# Reshaping a minibinder against an anti-sigma factor antagonist

How can a small protein grip a surface where oily side chains lie among polar and charged ones? This largely helical site on an anti-sigma factor antagonist from Streptosporangiales mixes leucine, isoleucine and methionine with serine, asparagine and lysine. A binder must cover nonpolar surface without stranding polar groups.

Target: MNVDHGARQWCGETPPPKWPGPSVTATVTTVELKISSQSQADHALVAVRGEIDLYTAPLLHSELVNALDDGATRLVVDMSRVEFCDSTGMNVLLSAMKRSREKDGDLELVAPRPAVMKILEITGLDSVFTVHDSVDALGATVGTAAAK

Starting binder: PPYRFPFVMSKEDAEDMLQNLIDIGAIELDEDPPPENKLIFQVLDENGKVEEVIYPFRPVKRQ

Folding the sequences together gives this model.
């Protein structure tokens, strides 16, 4: 049993030792959202994996705000591993775009999956967000623009 | 094309979405736009019934 030290073992299972097992009572657990951020020359790349909903959207919001507070003005959100995004997630993206535009930047998307892309098209937001097909296209485009 | 959100949402989320779209300069509210210029939200009311909430708008064109 055990554990990275200090972790509480909750019940009957051997989950990662740092926190209680999520399945103690067939509970509604927050779906894990993983976010990584990287400072690039002219933008912050924020890669998101998992589901964005009422319970996880605050994590995404915090990471986007942190990137802006650290000096980024242009945010690039990699959506290629986002399995689900509801209205709360869309509101986080729009709010962060507003903040980025207040700093003369923008928020851009990479590779949203078909369900998210359909929402952007139906809502007309595909004309508001810049959407890239892949991270590779982003890097080439950014580097070329900077050289000119 | 109508701006239709395909998910059921709370009234608060719909109002936040509307305000965010206005704030980023994507739309302006318009009392009498062409029929296709409608934000259409599906909102869950207090009785658990889904109702459409419609905001007529004018797109803001940036060039």
């Amino acid at each position: 049993m055990n554990v990275d030290h200090g972790a509480r073992q909750w019940c009957g299972e051997t989950p990662p030792p740092k926190w209680p097992g999520p399945s103690v009572t067939a509970t509604v657990t927050t779906v894990e959202l993983k976010i990584s951020s990287q400072s690039q020359a002219d933008h912050a790349l924020v890669a998101v994996r998992g589901e964005i909903d009422l319970y996880t959207a605050p994590l995404l919001h915090s990471e986007l705000v942190n990137a802006l507070d650290d000096g980024a003005t242009r945010l690039v959100v990699d959506m290629s591993r986002v399995e689900f995004c509801d209205s709360t997630g869309m509101n986080v993206l729009l709010s962060a775009m507003k903040r980025s535009r207040e700093k003369d930047g923008d928020l851009e998307l990479v590779a949203p999956r078909p369900a998210v892309m359909k929402i952007l098209e139906i809502t007309g937001l595909d004309s508001v967000f810049t959407v890239h097909d892949s991270v590779d296209a982003l890097g080439a485009t950014v580097g070329t623009a900077a050289a000119k | 094309p109508p701006y239709r959100f395909p998910f059921v949402m709370s009234k608060e989320d719909a109002e936040d979405m509307l305000q965010n779209l206005i704030d980023i300069g994507a739309i302006e509210l318009d009392e009498d736009p062409p029929p296709e210029n409608k934000l259409i939200f599906q909102v869950l009311d207090e009785n658990g019934k889904v109702e459409e909430v419609i905001y007529p708008f004018r797109p803001v064109k940036r060039q």

Nothing here is tested at the bench; structures and binding effects are all computed. Each candidate modifies the current lead, the best design so far, and is discarded unless stated otherwise. Positions up to 63 below belong to the binder, and higher ones to the target.

## Pro6 to Ile, Phe7 to Leu, Asp16 to Pro

Loop residues Pro6 and Phe7 touch target Ile119, and Phe7 also meets Asp86. Helical Asp16 grazes Asn91. How do these replacements affect binding strength?

Prediction: It decreases. No reliable binding arrangement emerges. Proline may disrupt the helix, though either loop replacement could contribute.

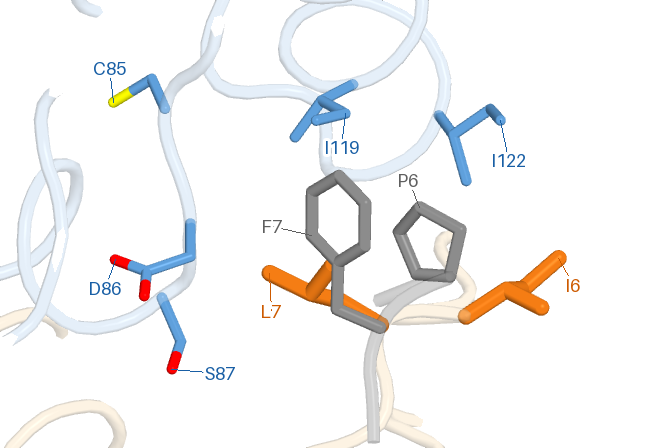
Phe7 to Leu and Pro6 to Ile near Asp86 and Ile119, with old side chains gray, new ones orange and target residues blue. Only one of the repeated predictions is pictured each time, with dashes for its possible hydrogen bonds; a bond that most other predictions lack is treated as absent in the text.

## Pro6 to Phe, Asp23 to Tyr

Pro6 rests against Ile119, while helical Asp23 forms a salt bridge with target Lys98. Would you expect a looser hold?

Prediction: Yes, it loosens. The binder's placement becomes uncertain, possibly because tyrosine lacks the charge that pairs with lysine.

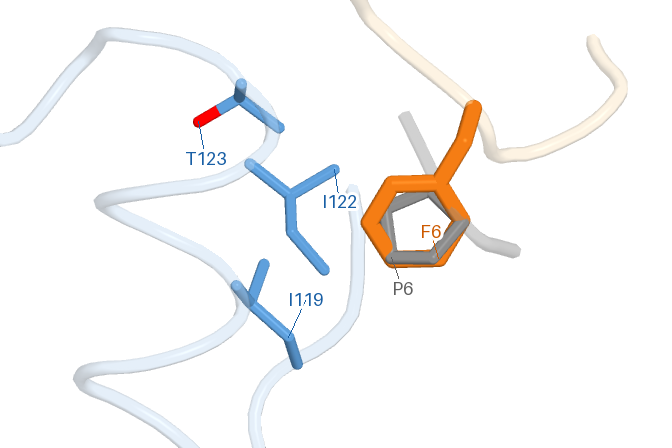
Pro6 to Phe near target Ile119, Ile122 and Thr123.

## Tyr3 to Gln, Phe7 to Lys, Ile24 to Trp

Strand residue Tyr3 covers Thr123 and Gly124, and Phe7 meets Asp86 and Ile119. Helical Ile24 touches Met97 and Lys98, with a backbone-mediated hydrogen bond to Arg101. Is this candidate a worse binder?

Prediction: Yes, far worse. No convincing complex forms. Losing two aromatic contacts while adding bulk elsewhere may spoil the fit.

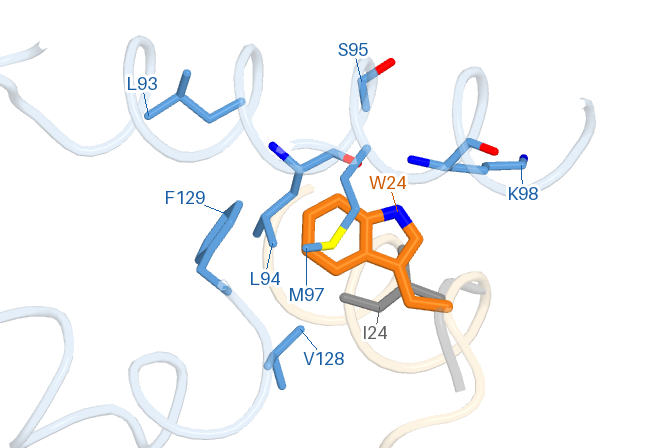
Ile24 to Trp, overlaid on the earlier complex near target Leu94, Met97 and Lys98.

## Pro6 to Glu, Met17 to Phe

Pro6 touches Ile119, and helical Met17 lies against Asn91. Is binding improved, impaired or maintained?

Prediction: Likely impaired. The model cannot place the binder confidently. A charge beside oily Ile119 is one possible cause.

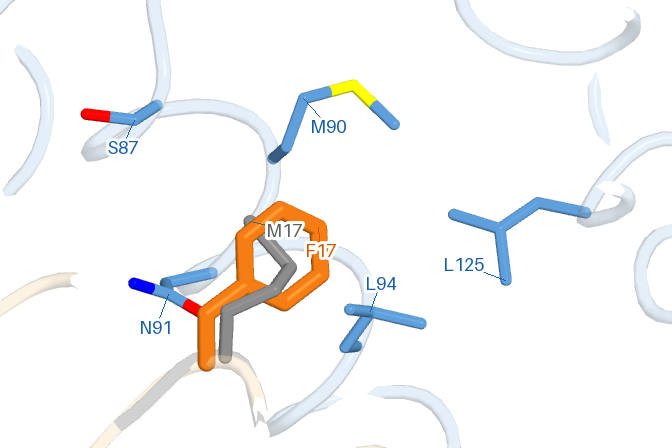
Met17 to Phe, overlaid on the earlier complex near target Met90, Asn91 and Leu94.

## Pro2 to Asp, Phe7 to Trp

Loop residue Pro2 grazes Ile122, while Phe7 contacts Asp86 and Ile119. Do these replacements strengthen binding?

Prediction: Yes, and this candidate becomes the current lead. Trp7 keeps those contacts, adds Ser87 and Met90, and hydrogen-bonds to the Cys85 backbone. Asp2 still only grazes Ile122, so the larger ring is the likelier contributor.

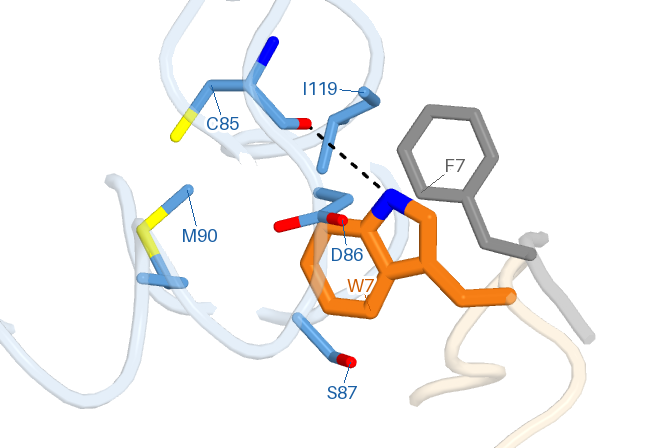
Phe7 to Trp near target Cys85, Asp86, Ser87, Met90 and Ile119.

## Pro6 to Ala, Met17 to Ser, Leu21 to Lys

Pro6 now touches Ile119 and Ile122. In the helix, Met17 meets Ser87, Met90 and Asn91, and Leu21 meets Leu94. What happens to binding strength?

Prediction: It falls sharply. No dependable arrangement remains, perhaps because smaller or charged side chains leave nonpolar surface poorly covered.

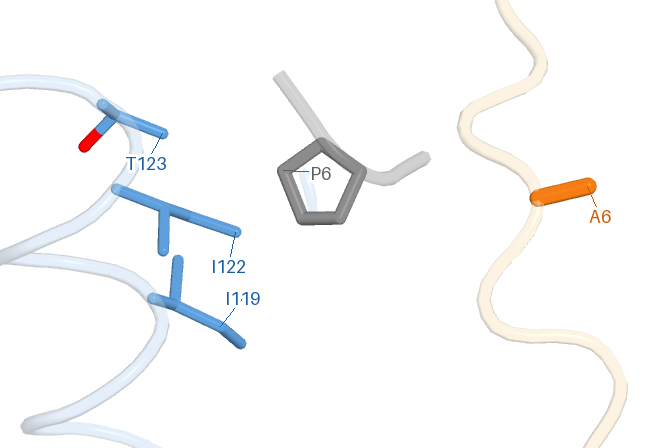
Pro6 to Ala, overlaid on the earlier complex near target Ile119 and Ile122.

## Asp23 to Glu, Ala26 to Trp

Asp23 pairs with Lys98, while loop residue Ala26 scarcely reaches Val128. Would you expect the hold to loosen?

Prediction: No, it tightens, making this the current lead. Glu23 keeps the salt bridge. Trp26 covers Gly124, Leu125 and Val128 and hydrogen-bonds to Ser127, plausibly outweighing a lost backbone hydrogen bond between Arg4 and Ile122.

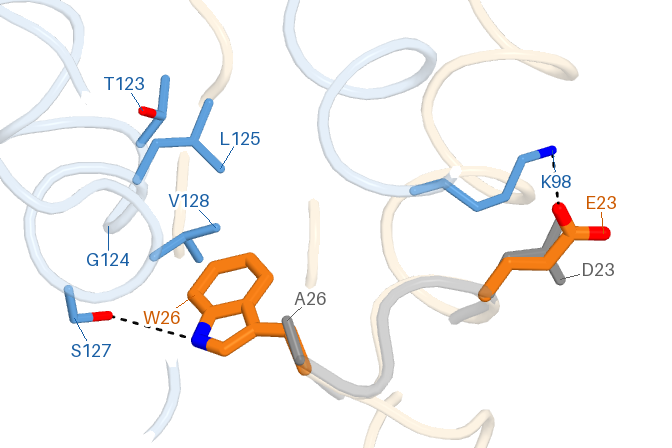
Ala26 to Trp and Asp23 to Glu near target Lys98, Leu125, Ser127 and Val128.

## Met17 to Phe, Arg62 to Pro

Met17 contacts Ser87, Met90 and Asn91; loop residue Arg62 has no lasting target contact. Does this candidate bind worse?

Prediction: Yes, worse. Phe17 additionally reaches Leu94 and Leu125, and Arg4 regains its bond. However, binder Asp13 loses its hydrogen bonds to Ser87, Thr88 and Asn91, which may cost more.

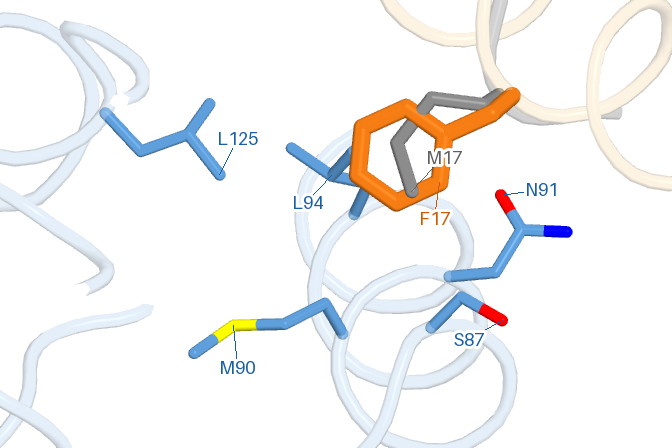
Met17 to Phe near target Met90, Asn91, Leu94 and Leu125.

## Tyr3 to Phe, Met9 to Trp, Trp26 to Tyr

Tyr3 covers Thr123 and Gly124, loop residue Met9 touches Ser87, and Trp26 spans Gly124, Leu125, Ser127 and Val128. Will binding improve, suffer or hold steady?

Prediction: It likely suffers greatly. The binder has no trustworthy placement, so contacts cannot identify the cause.

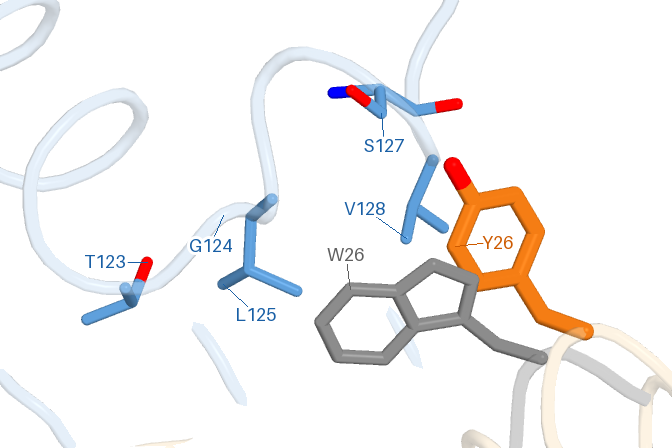
Trp26 to Tyr near target Gly124, Leu125, Ser127 and Val128.

## Phe5 to Met, Trp26 to Phe

Strand residue Phe5 rests on Thr123, and Trp26 combines packing with a hydrogen bond to Ser127. Does stronger binding result?

Prediction: No, binding weakens. Both positions keep their packing partners, but Pro6 leaves Ile122 and the Ser127 bond disappears. Phenylalanine lacks tryptophan's ring NH, which may explain part of the decline.

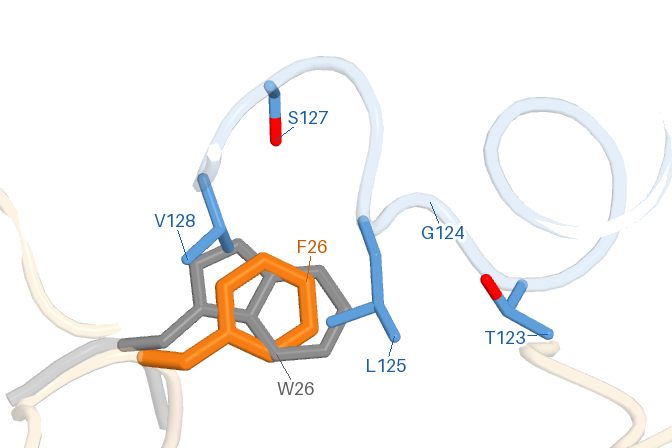
Trp26 to Phe near target Leu125, Ser127 and Val128.

## Arg4 to Gln, Phe5 to Ile

In the strand, Arg4 brushes Ile122 and Thr123, and Phe5 lies against Thr123. What is the impact on binding strength?

Prediction: It decreases greatly. Both positions retain their partners, but Pro6 trades Ile122 for Thr123 and Trp26 loses Leu125. The strand may help position neighboring contacts.

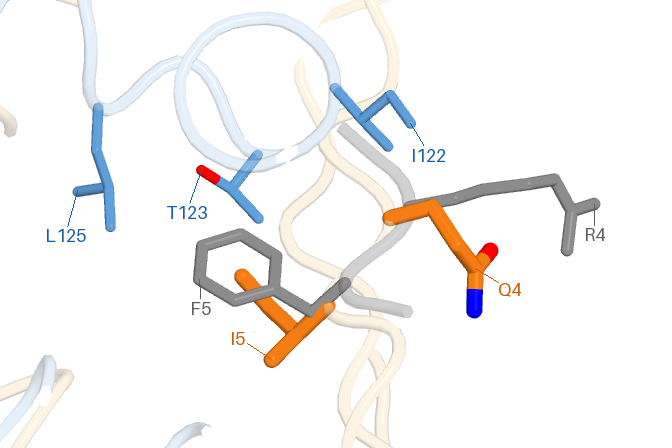
Phe5 to Ile and Arg4 to Gln near target Ile122, Thr123 and Leu125.

## Leu21 to Val, Gln63 to Asp

Leu21 now only brushes Leu94 and Leu125; terminal Gln63 makes no steady target contact. Would you expect a looser hold?

Prediction: Yes, much looser. Val21 meets Leu94, but the binder shifts, pulling Tyr3 and Phe5 off Thr123 despite new contacts from Trp7 and Ile24. Shorter, branched valine may seat the helix differently.

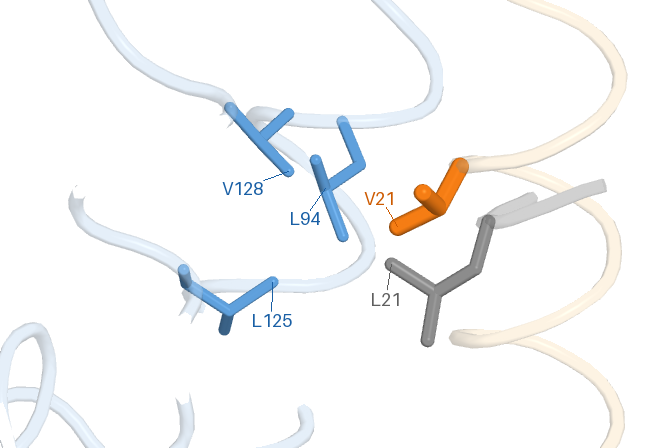
Leu21 to Val near target Leu94, Leu125 and Val128.

## Phe5 to Leu, Arg62 to Leu

Phe5 contacts Thr123, whereas Arg62 has no regular target partner. Is this candidate the poorer binder?

Prediction: Yes, by far. Neither leucine holds the target. The binder moves, Trp7 meets Lys118 and Ile122, and Tyr3 loses Thr123 and Gly124. The Phe5 ring may therefore help seat the strand.

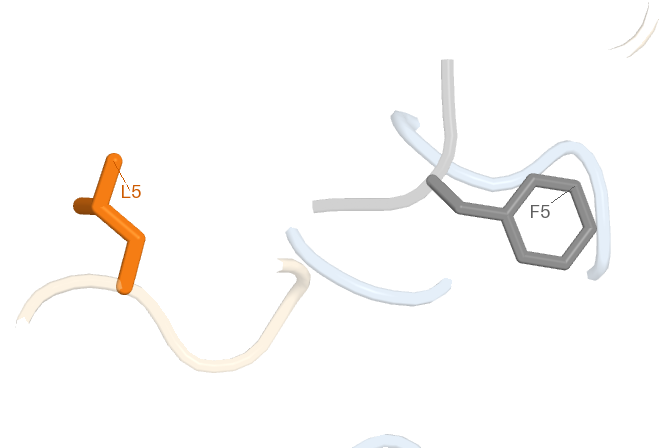
Phe5 to Leu, with the old binder overlaid on the new arrangement and no target residue close enough to draw.

## Met17 to Phe, Glu23 to Asp, Trp26 to Phe

Met17 touches Ser87, Met90 and Asn91, Glu23 pairs with Lys98, and Trp26 bonds to Ser127. Is binding improved, impaired or maintained?

Prediction: Likely impaired. The salt bridge survives, and Phe17 trades Ser87 for Leu94. Losing the Ser127 bond and, again, Asp13's hydrogen bonds probably outweighs those gained by Arg4 and Asn20.

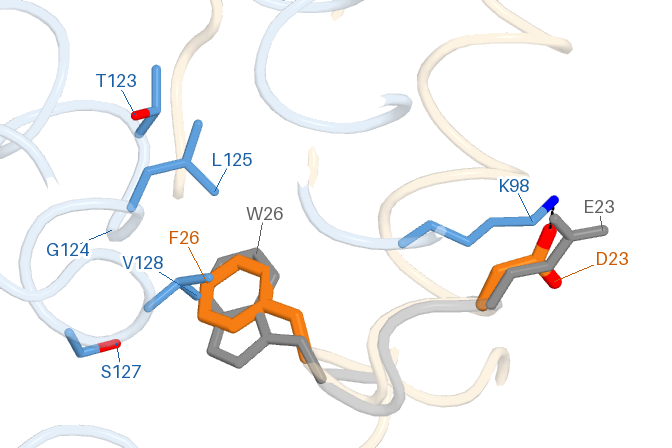
Trp26 to Phe and Glu23 to Asp near target Lys98, Ser127 and Val128.

## Phe5 to His, Trp7 to Leu, Met17 to Leu

Phe5 touches Thr123, Trp7 stretches from Cys85 to Ile119, and Met17 meets Ser87, Met90 and Asn91. Do these replacements bring stronger binding?

Prediction: No, binding weakens drastically. No credible complex appears. Leucine cannot reproduce Trp7's breadth or side-chain hydrogen bond, though all three replacements may matter.

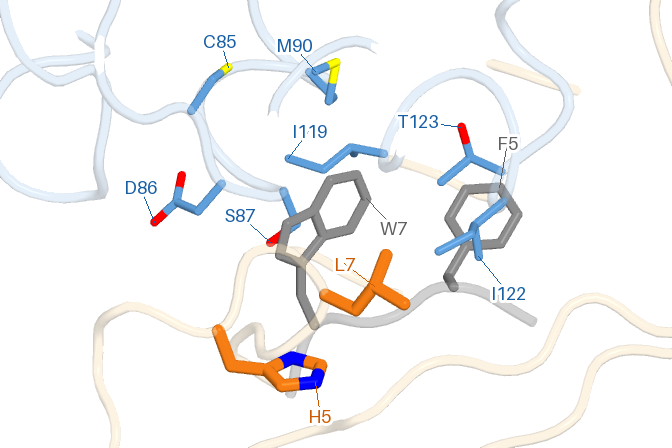
Trp7 to Leu and Phe5 to His near target Cys85, Met90, Ile119 and Thr123.

## Asp13 to Tyr, Ile24 to Trp

Helical Asp13 hydrogen-bonds to Ser87, Thr88 and Asn91, while Ile24 sits against Met97 and Lys98. How does binding strength change?

Prediction: It drops steeply, leaving the arrangement unresolved. Both candidates containing Trp24 fare very poorly, suggesting crowding, but neither isolates it.

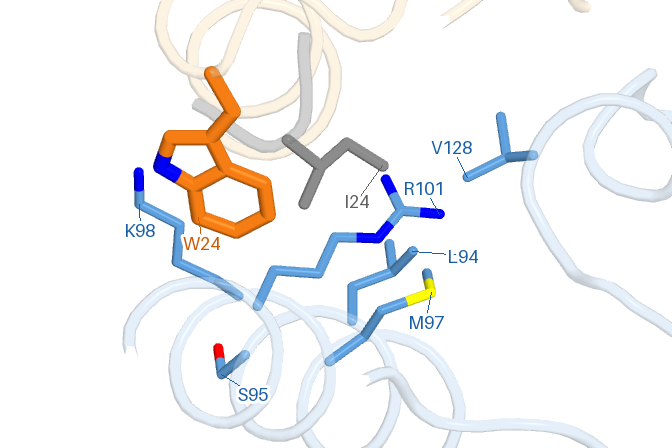
Ile24 to Trp near target Met97, Lys98 and Arg101.

## Asp2 to Pro, Asp13 to Phe, Pro34 to Lys

Loop residues Asp2 and Pro34 lack steady target contacts; Asp13 bonds to Ser87, Thr88 and Asn91. Would you expect the hold to loosen?

Prediction: No, it tightens greatly, and this becomes the current lead. Phe13 lies across those same residues, Pro2 grazes Ile122, and Lys34 makes no lasting contact. Hydrogen bonds form from Arg4 to Ile122, Asp16 to Asn91 and Asn20 to Lys98, although Pro6 and Met17 lose some contacts. The ring may cover this patch without the cost of stripping water from a charge, but its contribution is not isolated.

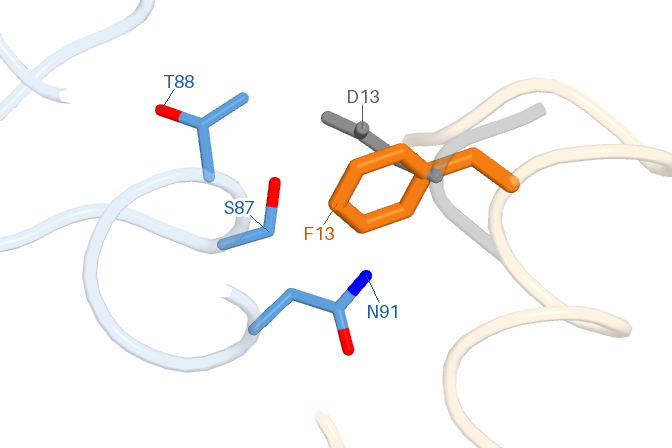
Asp13 to Phe near target Ser87, Thr88 and Asn91.

## Met17 to Phe, Glu23 to Asp

Met17 now touches Ser87 and Asn91, and Glu23 pairs with Lys98. Does this candidate bind worse?

Prediction: No, about the same, so the current lead stays. Phe17 contacts Met90, Asn91 and Leu94, and Asp23 keeps the salt bridge, while Asn20 loses its Lys98 bond. Phe17 may be tolerated here because no Asp13 bonds remain to disturb.

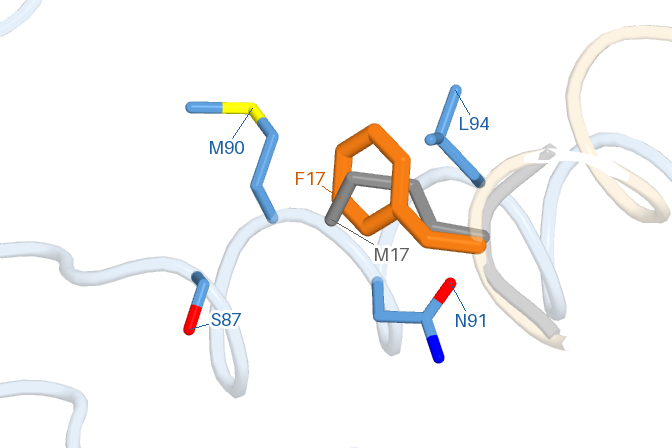
Met17 to Phe near target Met90, Asn91 and Leu94, with the old binder overlaid on the new arrangement.

## What the target asks of a binder

The best design overall carries Trp7, Phe13, Glu23, Trp26 and Lys34. It has a confidently modelled interface and is predicted to bind far better than the starting binder.

Final binder: PPYRFPWVMSKEFAEDMLQNLIEIGWIELDEDPKPENKLIFQVLDENGKVEEVIYPFRPVKRQ

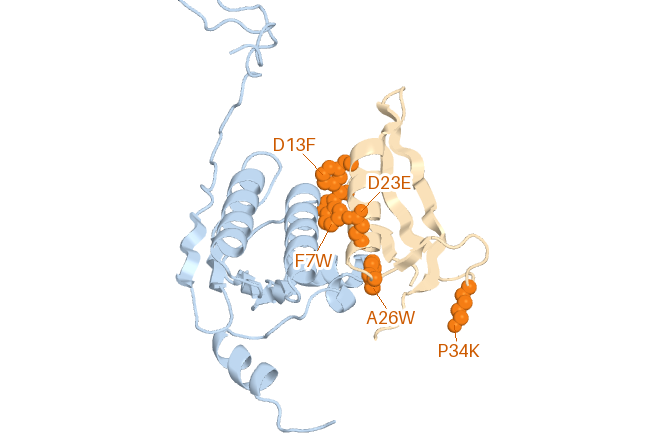
The final complex, with the target pale blue, the binder pale orange and side chains differing from the start as orange spheres.

The predictions favor broad aromatic side chains at three binder positions: Trp7 against target Asp86, Ser87, Met90 and Ile119; Phe13 across Ser87, Thr88 and Asn91; and Trp26 over Gly124, Leu125 and Val128, bonding to Ser127. They also favor keeping Tyr3 and Phe5 on Thr123, Pro6 by Ile122, Leu21 by Leu94 and Ile24 against Met97. Polar partners complete the interface: Asp16 and Asn20 for Asn91, and either acid at position 23 for Lys98.

The predictions discourage removing the ring at position 5, replacing Pro6, shrinking Trp7 or Trp26, enlarging Ile24, and combining Phe17 with Asp13. Because every candidate combines replacements, these preferences remain inferences.